# Mutating a minibinder against a bacterial helix-turn-helix protein

Target sequence: MELTSIGKNIRKFRHALSLRLEDLAEKAGLSVNYVGALERGEKFPSLGSFILIANALEVSADLLLADVLTAGYTVKESLLAEKLDGLSVPQRNQVYTVLDALLQTIQ

Starting binder sequence: SAEAAKALEILPVLREIVLHKLIRTGRDTPENLRMIIEAHRLMVRFVEENDATLEGLAEAASEIIRRLQ

This is the structural model for those sequences.
């Protein structure tokens, strides 16, 4: 069973937050050795540990699973459509302006 | 306010869409992820501090992003 994509994504988000391994472990309430093993793909996380890590990183669980889930991106698009559904045309344009600004940060 | 609450409701959805796009397109470097996370945090703070509407947030968005750089 291949675990490397989940562990790689945990590490990527930990680095994005400028957290040391011990910082993430403390936030998640897990041992440093265990979190390190998860990031290196040496262990498969229990569901409970996975949830604690996702909450500590403040990301949705499906971002950590993005390489292995088939439905995650489509669900996000549907959720945006629901949020836009009660907005006026000017308000929808304002949302797209904000989205475009976020996209401008990407290299 | 109700308008600020709407902006705060939509911002995390936008963050998730962009983060998923980065992962799906292979552009999910730690720097790109960090920039999106930080931009989202600044936009949330702007809305909270100013009780901003979607209009106010959209008008400020480019300046908020500029402050990251």
């Amino acid at each position: 069973m291949e675990l490397t994509s989940i562990g790689k994504n945990i590490r990527k988000f930990r680095h994005a937050l400028s957290l040391r391994l011990e910082d993430l472990a403390e936030k998640a309430g897990l041992s440093v050795n265990y979190v390190g093993a998860l990031e290196r793909g040496e262990k498969f996380p229990s569901l409970g540990s996975f949830i604690l890590i996702a909450n500590a990183l403040e990301v949705s669980a499906d971002l950590l699973l993005a390489d292995v889930l088939t439905a995650g991106y489509t669900v996000k698009e549907s959720l945006l459509a629901e949020k836009l559904d009660g907005l006026s045309v000017p308000q929808r344009n304002q949302v797209y302006t904000v989205l475009d600004a976020l996209l401008q940060t990407i290299q | 306010s109700a308008e600020a609450a709407k902006a705060l409701e939509i911002l995390p959805v936008l963050r998730e869409i962009v983060l998923h796009k980065l992962i799906r397109t292979g552009r999910d470097t730690p720097e790109n992820l960090r920039m999106i996370i930080e931009a989202h945090r600044l936009m949330v703070r702007f809305v909270e501090e100013n009780d901003a509407t979607l209009e106010g947030l959209a008008e400020a968005a480019s300046e908020i992003i500029r402050r990251l750089q």

The target is a bacterial helix-turn-helix protein, and the binder is a 69-residue design with three helices. The site is mostly helical. It includes the target's hydrophobic Phe13, Leu63, Leu80, Val95, Val98, Leu102 and Ile106, along with its polar Ser60, Asp62, Lys76 and Lys83. All structures and binding outcomes here are computed predictions, not laboratory measurements.

Each mutant is made from, and compared with, the baseline: the best design so far.

## H20L

Is the H20L mutant predicted to hold onto the target as well as the starting design?

Result: Yes, and even better. Like the histidine, binder Leu20 lies against target Asp62, Leu63, Tyr73 and Lys76. Leucine may better suit the nonpolar surface formed by the target's leucine, tyrosine ring and lysine stem. Binder Ile17 also gains contact with target Tyr73. H20L is carried forward.

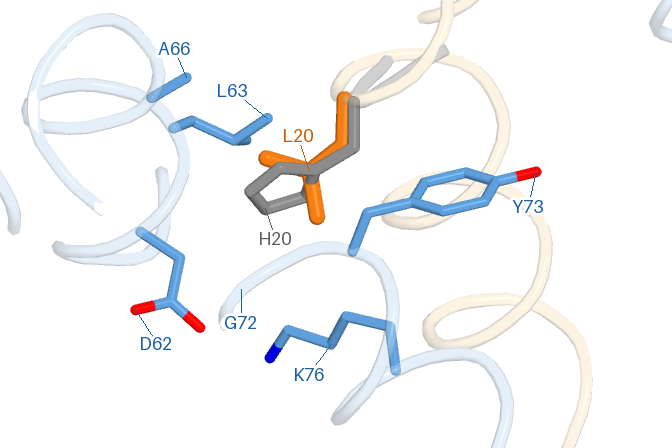
H20L, with the old side chain in gray, the new one in orange, and target residues including Asp62, Leu63, Tyr73 and Lys76 in blue. Dashes in these pictures mark polar contacts in a single prediction; the text follows the consensus of the predictions, so the two can differ.

## L14F

Does the L14F mutant lose predicted affinity for the target?

Result: Yes, a great deal. Binder Leu14 sits among target Leu80, Val95 and Val98, and phenylalanine also reaches Leu99 and Leu102. However, binder Ile17, Ile36 and Ile65 lose contacts, suggesting that the ring is too bulky here and disturbs the wider fit. Leu14 stays.

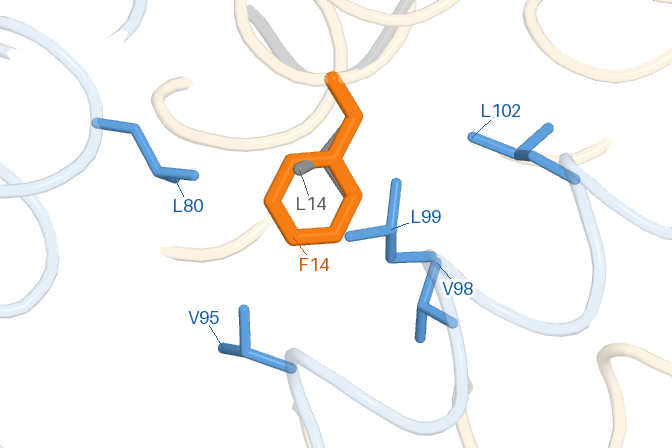
L14F among target Leu80, Val95, Val98, Leu99 and Leu102.

## V13A/E16Y/E31N

Is V13A/E16Y/E31N bad news for predicted binding?

Result: Yes, it suffers. Binder Ala13 loses valine's packing with target Leu79 and Leu80. Binder Tyr16 gains a hydrogen bond to target Asp62 but gives up glutamate's hydrogen bond to Ser60 and salt bridge to Lys76. Binder position 31 only grazes target Gln107 either way. The losses at 13 and 16 are plausible causes, but this mutant cannot separate them. The baseline stands.

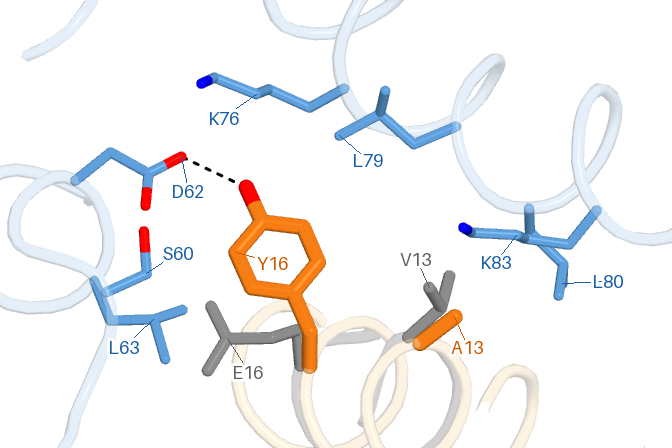
E16Y and V13A near target Ser60, Asp62, Lys76, Leu79 and Leu80.

## I36A

Does I36A raise predicted binding?

Result: It doesn't; binding is about flat. Binder Ile36, in helix 2, rests against target Leu102 and Ile106, while alanine only brushes Thr105. Binder Leu14 picks up contact with target Leu102, which may offset the loss. The mutation is set aside.

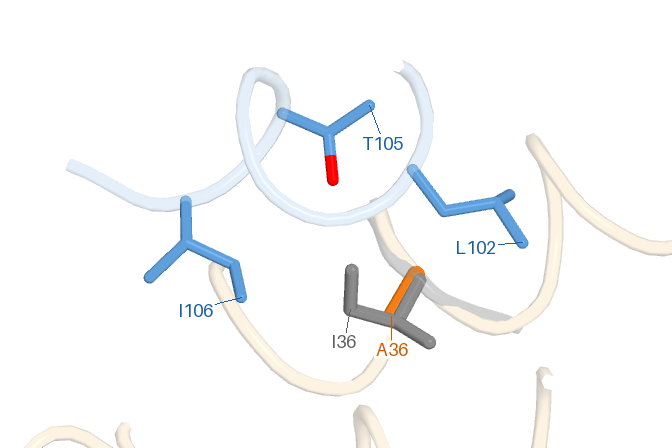
I36A beside target Leu102, Thr105 and Ile106.

## A61I

Is the A61I mutant expected to hold on as well as the baseline?

Result: Yes, about as well. In binder helix 3, isoleucine turns alanine's faint contact with target Val98 and Ala101 into close packing. Binder Met35 and Ile65 lose touch with target Thr105 and Gln104, respectively, perhaps cancelling the gain. Ala61 stays.

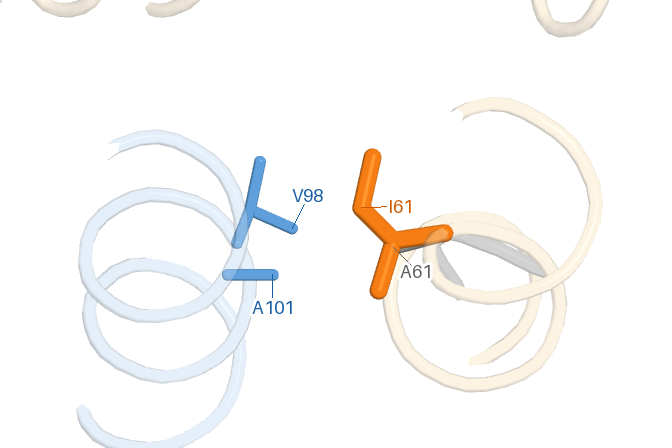
A61I facing target Val98 and Ala101.

## V13F

Does the V13F mutant lose computed affinity?

Result: No, it is roughly preserved. Binder Phe13 keeps valine's contact with target Leu79 and trades Leu80 for Lys83. This helix 1 position seems to have room for a ring without benefiting from one. Val13 stays.

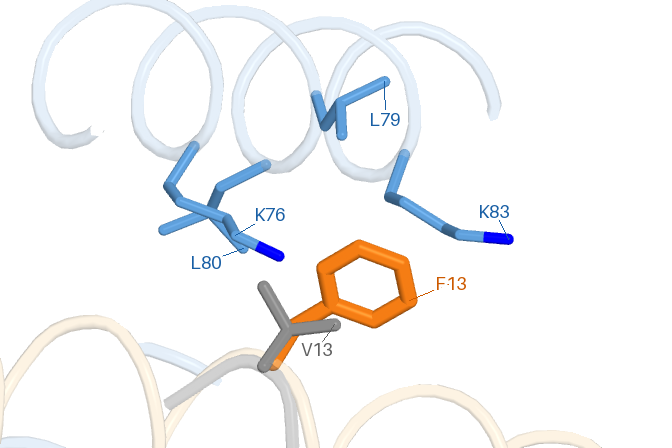
V13F near target Lys76, Leu79, Leu80 and Lys83.

## L22A/N32K/I37M

Is L22A/N32K/I37M bad news for binding?

Result: No, good news: predicted binding rises. Binder Ala22 and Lys32 still meet target Ile106, although asparagine's hydrogen bond to the Gln107 backbone is lost. Binder Met37, like isoleucine, lies against target Phe13 and Leu17, and binder Arg27 gains contact with target Ile106.

A smaller residue at 22 or a flexible methionine at 37 might ease the fit, but the contacts give no clear explanation and no mutation can be credited alone. All three join H20L in the baseline.

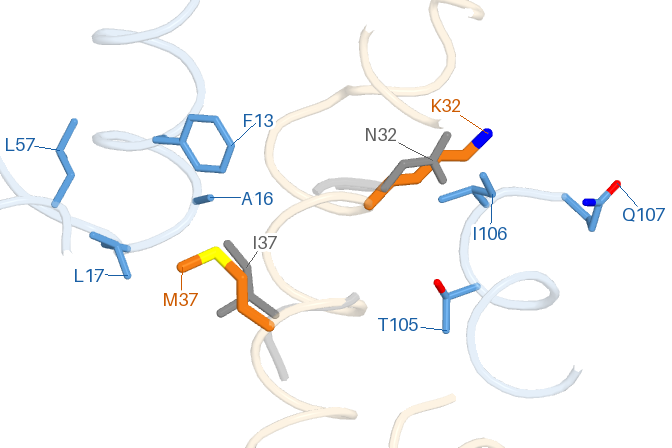
N32K and I37M with target residues including Phe13, Leu17, Ile106 and Gln107.

## I65V

Does I65V raise modelled binding?

Result: It doesn't; little changes. Binder Ile65 spans target Ala101, Leu102 and Thr105, whereas the shorter valine reaches only Ala101. New contacts elsewhere, including a hydrogen bond from binder Gln69 to the target's Gln104 backbone, may compensate. Ile65 stays.

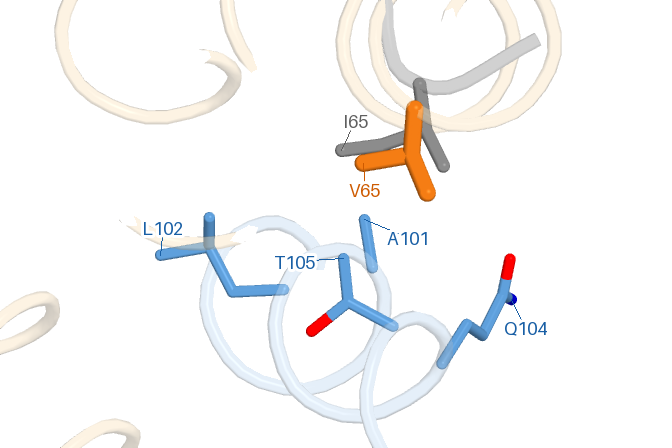
I65V beside target Ala101, Leu102, Gln104 and Thr105.

## I10D/V13Y/R27T

Is the I10D/V13Y/R27T mutant predicted to hold on as well as the baseline?

Result: No, far less well. It cannot be placed reliably on the target, so its contacts are unknown. In the baseline, binder Ile10 meets target Val95, binder Val13 meets target Leu79 and Leu80, and binder Arg27 touches target Ile106 and hydrogen-bonds to Gln107. A charged aspartate against a hydrophobic valine is a likely problem, though the other mutations may contribute. None is kept.

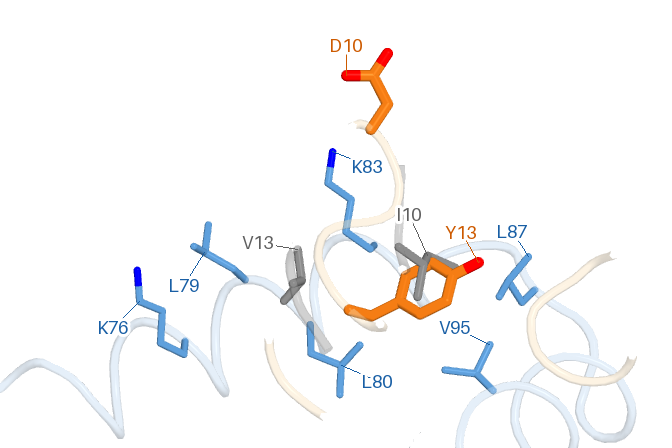
V13Y and I10D, laid onto the earlier design's pose, near target Leu79, Leu80, Leu87 and Val95.

## E16P/I17M/I65A

Does the E16P/I17M/I65A mutant lose affinity?

Result: Yes, predicted affinity falls. Binder Pro16 still touches target Lys76 but loses glutamate's salt bridge, along with its hydrogen bond to Ser60 and contact with Leu63. Proline may also strain helix 1. Binder Met17 adds target Tyr73 and Glu77 to its neighbours, while binder Ala65 retains only target Ala101. Position 16 is a reasonable suspect, but it is not changed alone. The baseline stands.

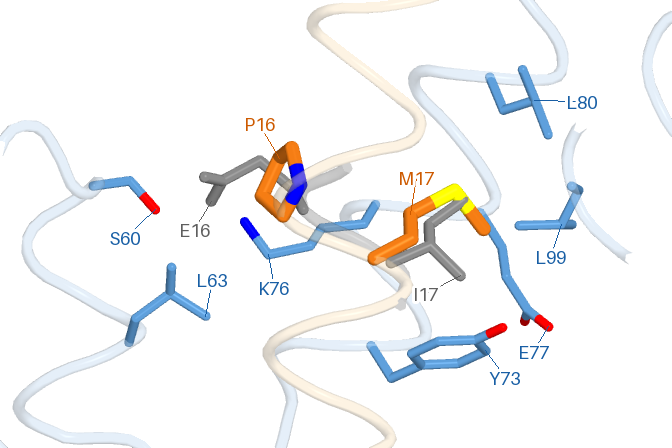
I17M and E16P near target Ser60, Leu63, Tyr73, Lys76 and Glu77.

## L19I/K32H/L57F

Is L19I/K32H/L57F bad news for predicted binding?

Result: No, it's neutral news. Binder Ile19 keeps leucine's contacts with target Phe13 and Leu63. Binder His32 leaves target Ile106 and only skims Thr105. Binder Phe57 stays against target Val98 and adds a backbone hydrogen bond to Gln94. Gains and losses may balance, and the baseline is unchanged.

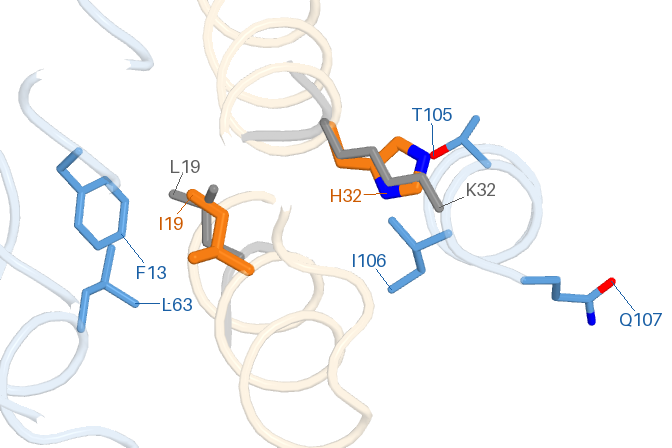
L19I and K32H with target Phe13, Leu63, Thr105, Ile106 and Gln107.

## R34Y

Does R34Y raise computed binding?

Result: It doesn't; binding stays about level. Binder Arg34 leans on target Ala16, which tyrosine hardly reaches, so that contact probably contributes little. Arg34 stays.

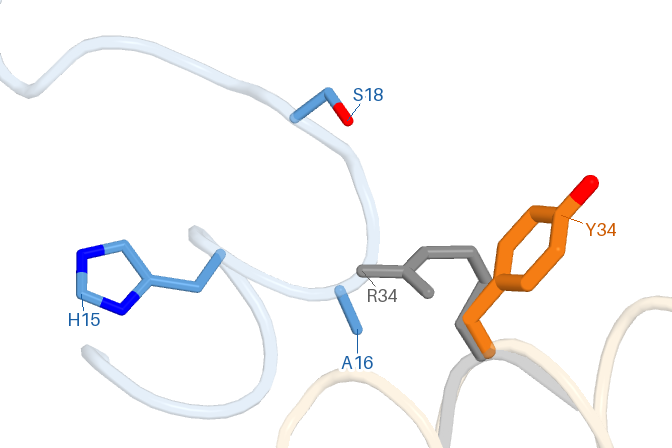
R34Y near target His15, Ala16 and Ser18.

## E55D

Is the E55D mutant expected to hold on as well as before?

Result: Yes, about as well. Either acid at binder position 55 lies against target Gln94 and hydrogen-bonds to it through the binder's backbone, which may be why side-chain length matters little. Glu55 stays.

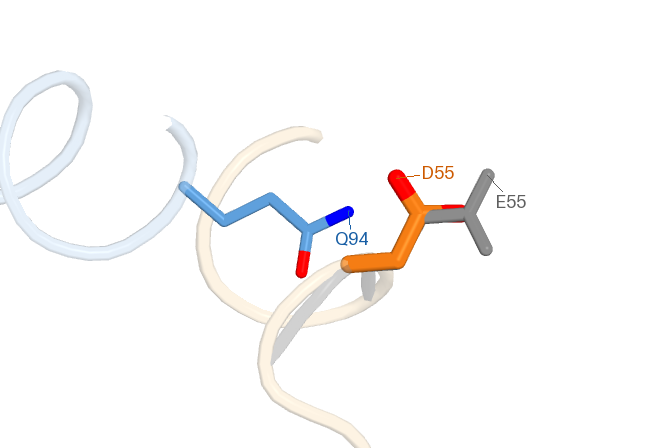
E55D beside target Gln94.

## K21L

Does the K21L mutant lose predicted affinity?

Result: No, it is essentially preserved. Binder Lys21 only grazes target Tyr73, Leu103 and Ile106, while leucine settles against Tyr73 and Ile106. In possible exchange, binder Leu20 loses contact with target Ala66, and binder Arg24 loses its hydrogen bond to the target's Leu69 backbone. Lys21 stays.

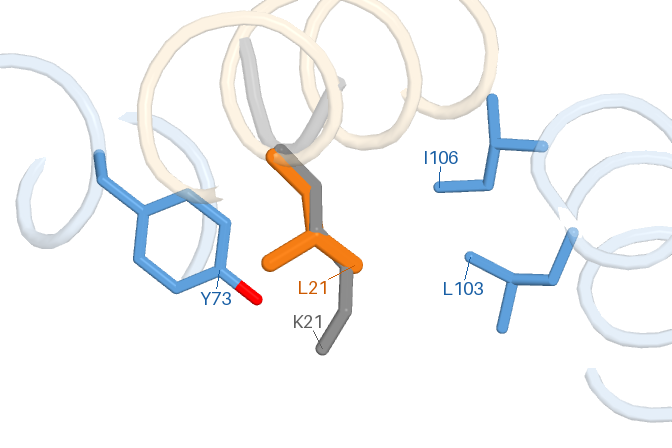
K21L near target Tyr73, Leu103 and Ile106.

## L19F

Is L19F bad news for modelled binding?

Result: Yes, it suffers. Binder Phe19 meets target Phe13 and Leu63 as leucine does, but binder Glu16 now lies close to target Asp62. The larger ring may shift the fit and push these negative charges together. Leu19 stays.

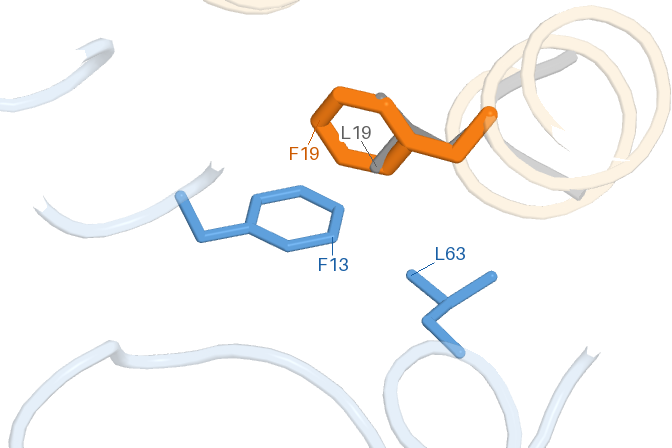
L19F against target Phe13 and Leu63.

## I36A, with L22A/N32K/I37M present

Does I36A raise predicted binding on this baseline?

Result: It does. Binder Ile36 here rests against target Ile106, while alanine only skims Leu102, Thr105 and Ile106. Binder Leu14, Val18 and Leu20 gain contacts with target Leu102, Ile106 and Asp62, respectively, although some other contacts are lost.

Removing bulk from helix 2 may let helix 1 seat better. Since the same mutation is neutral on the earlier baseline, its benefit appears to depend on L22A/N32K/I37M. I36A is carried forward.

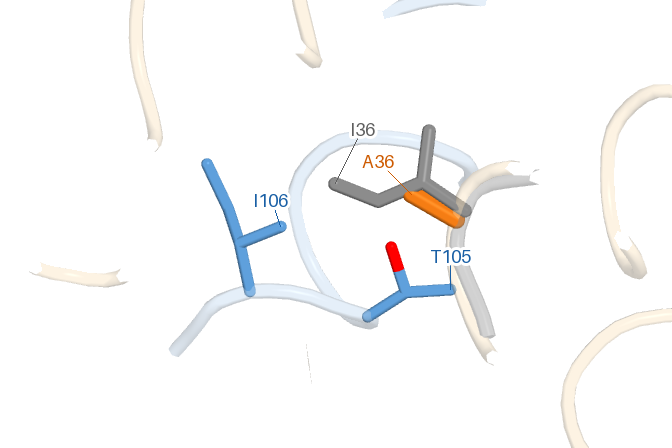
I36A beside target Thr105 and Ile106.

## A58E

Is the A58E mutant predicted to hold on as well as the baseline?

Result: Yes, about as well. Binder Glu58 keeps alanine's contacts with target Gln94 and Thr97 and adds a hydrogen bond to Thr97. Such a bond may gain little if it merely replaces bonds to water. Ala58 stays.

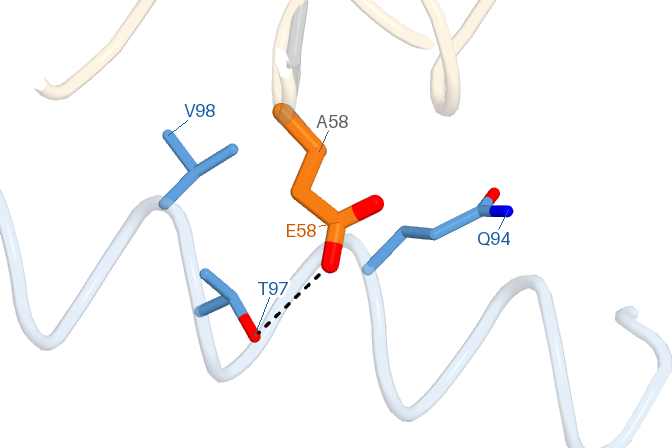
A58E near target Gln94, Thr97 and Val98.

## The best design: H20L/L22A/N32K/I36A/I37M

This design is predicted to bind far better than the start, and its interface is modelled with confidence.

Final binder sequence: SAEAAKALEILPVLREIVLLKAIRTGRDTPEKLRMAMEAHRLMVRFVEENDATLEGLAEAASEIIRRLQ

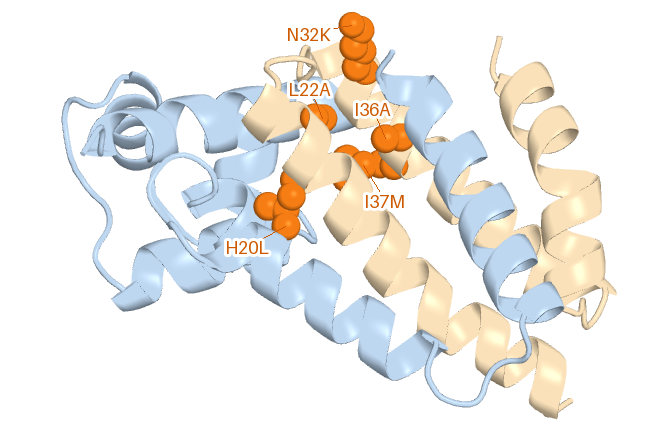
The final complex, with the target in pale blue, the binder in pale orange, and side chains that differ from the start as orange spheres.

## What does this target want from a binder?

The predictions favor an aliphatic face on binder helix 1. Ile10, Val13, Leu14, Ile17 and Val18 cover the target's hydrophobic surface around Leu80, Val95 and Leu102. At binder position 20, leucine is preferred to histidine against target Leu63 and Tyr73.

Polar contacts complete this face in the best model. Binder Glu16 hydrogen-bonds to target Ser60, and binder Glu9 and Asp28 form salt bridges with target Lys83 and Lys12, respectively. Glu16 looks worth keeping, though both weaker mutants that replace it carry other changes.

Binder helix 2 sets hydrophobic Leu33 and Met37 against target Phe13. The predictions favor binder Ala22, Lys32 and Met37 as a group, and a small alanine at 36 once that group is present. Helix 3 runs along the target from Gln94 to Thr105 and tolerates several substitutions without a predicted gain.

The predictions argue against phenylalanine at binder positions 14 and 19, although 13 accepts it. Less certainly, they disfavor aspartate at 10 and proline at 16. Overall, they favor side chains sized to their surroundings, since extra contacts alone often bring no gain.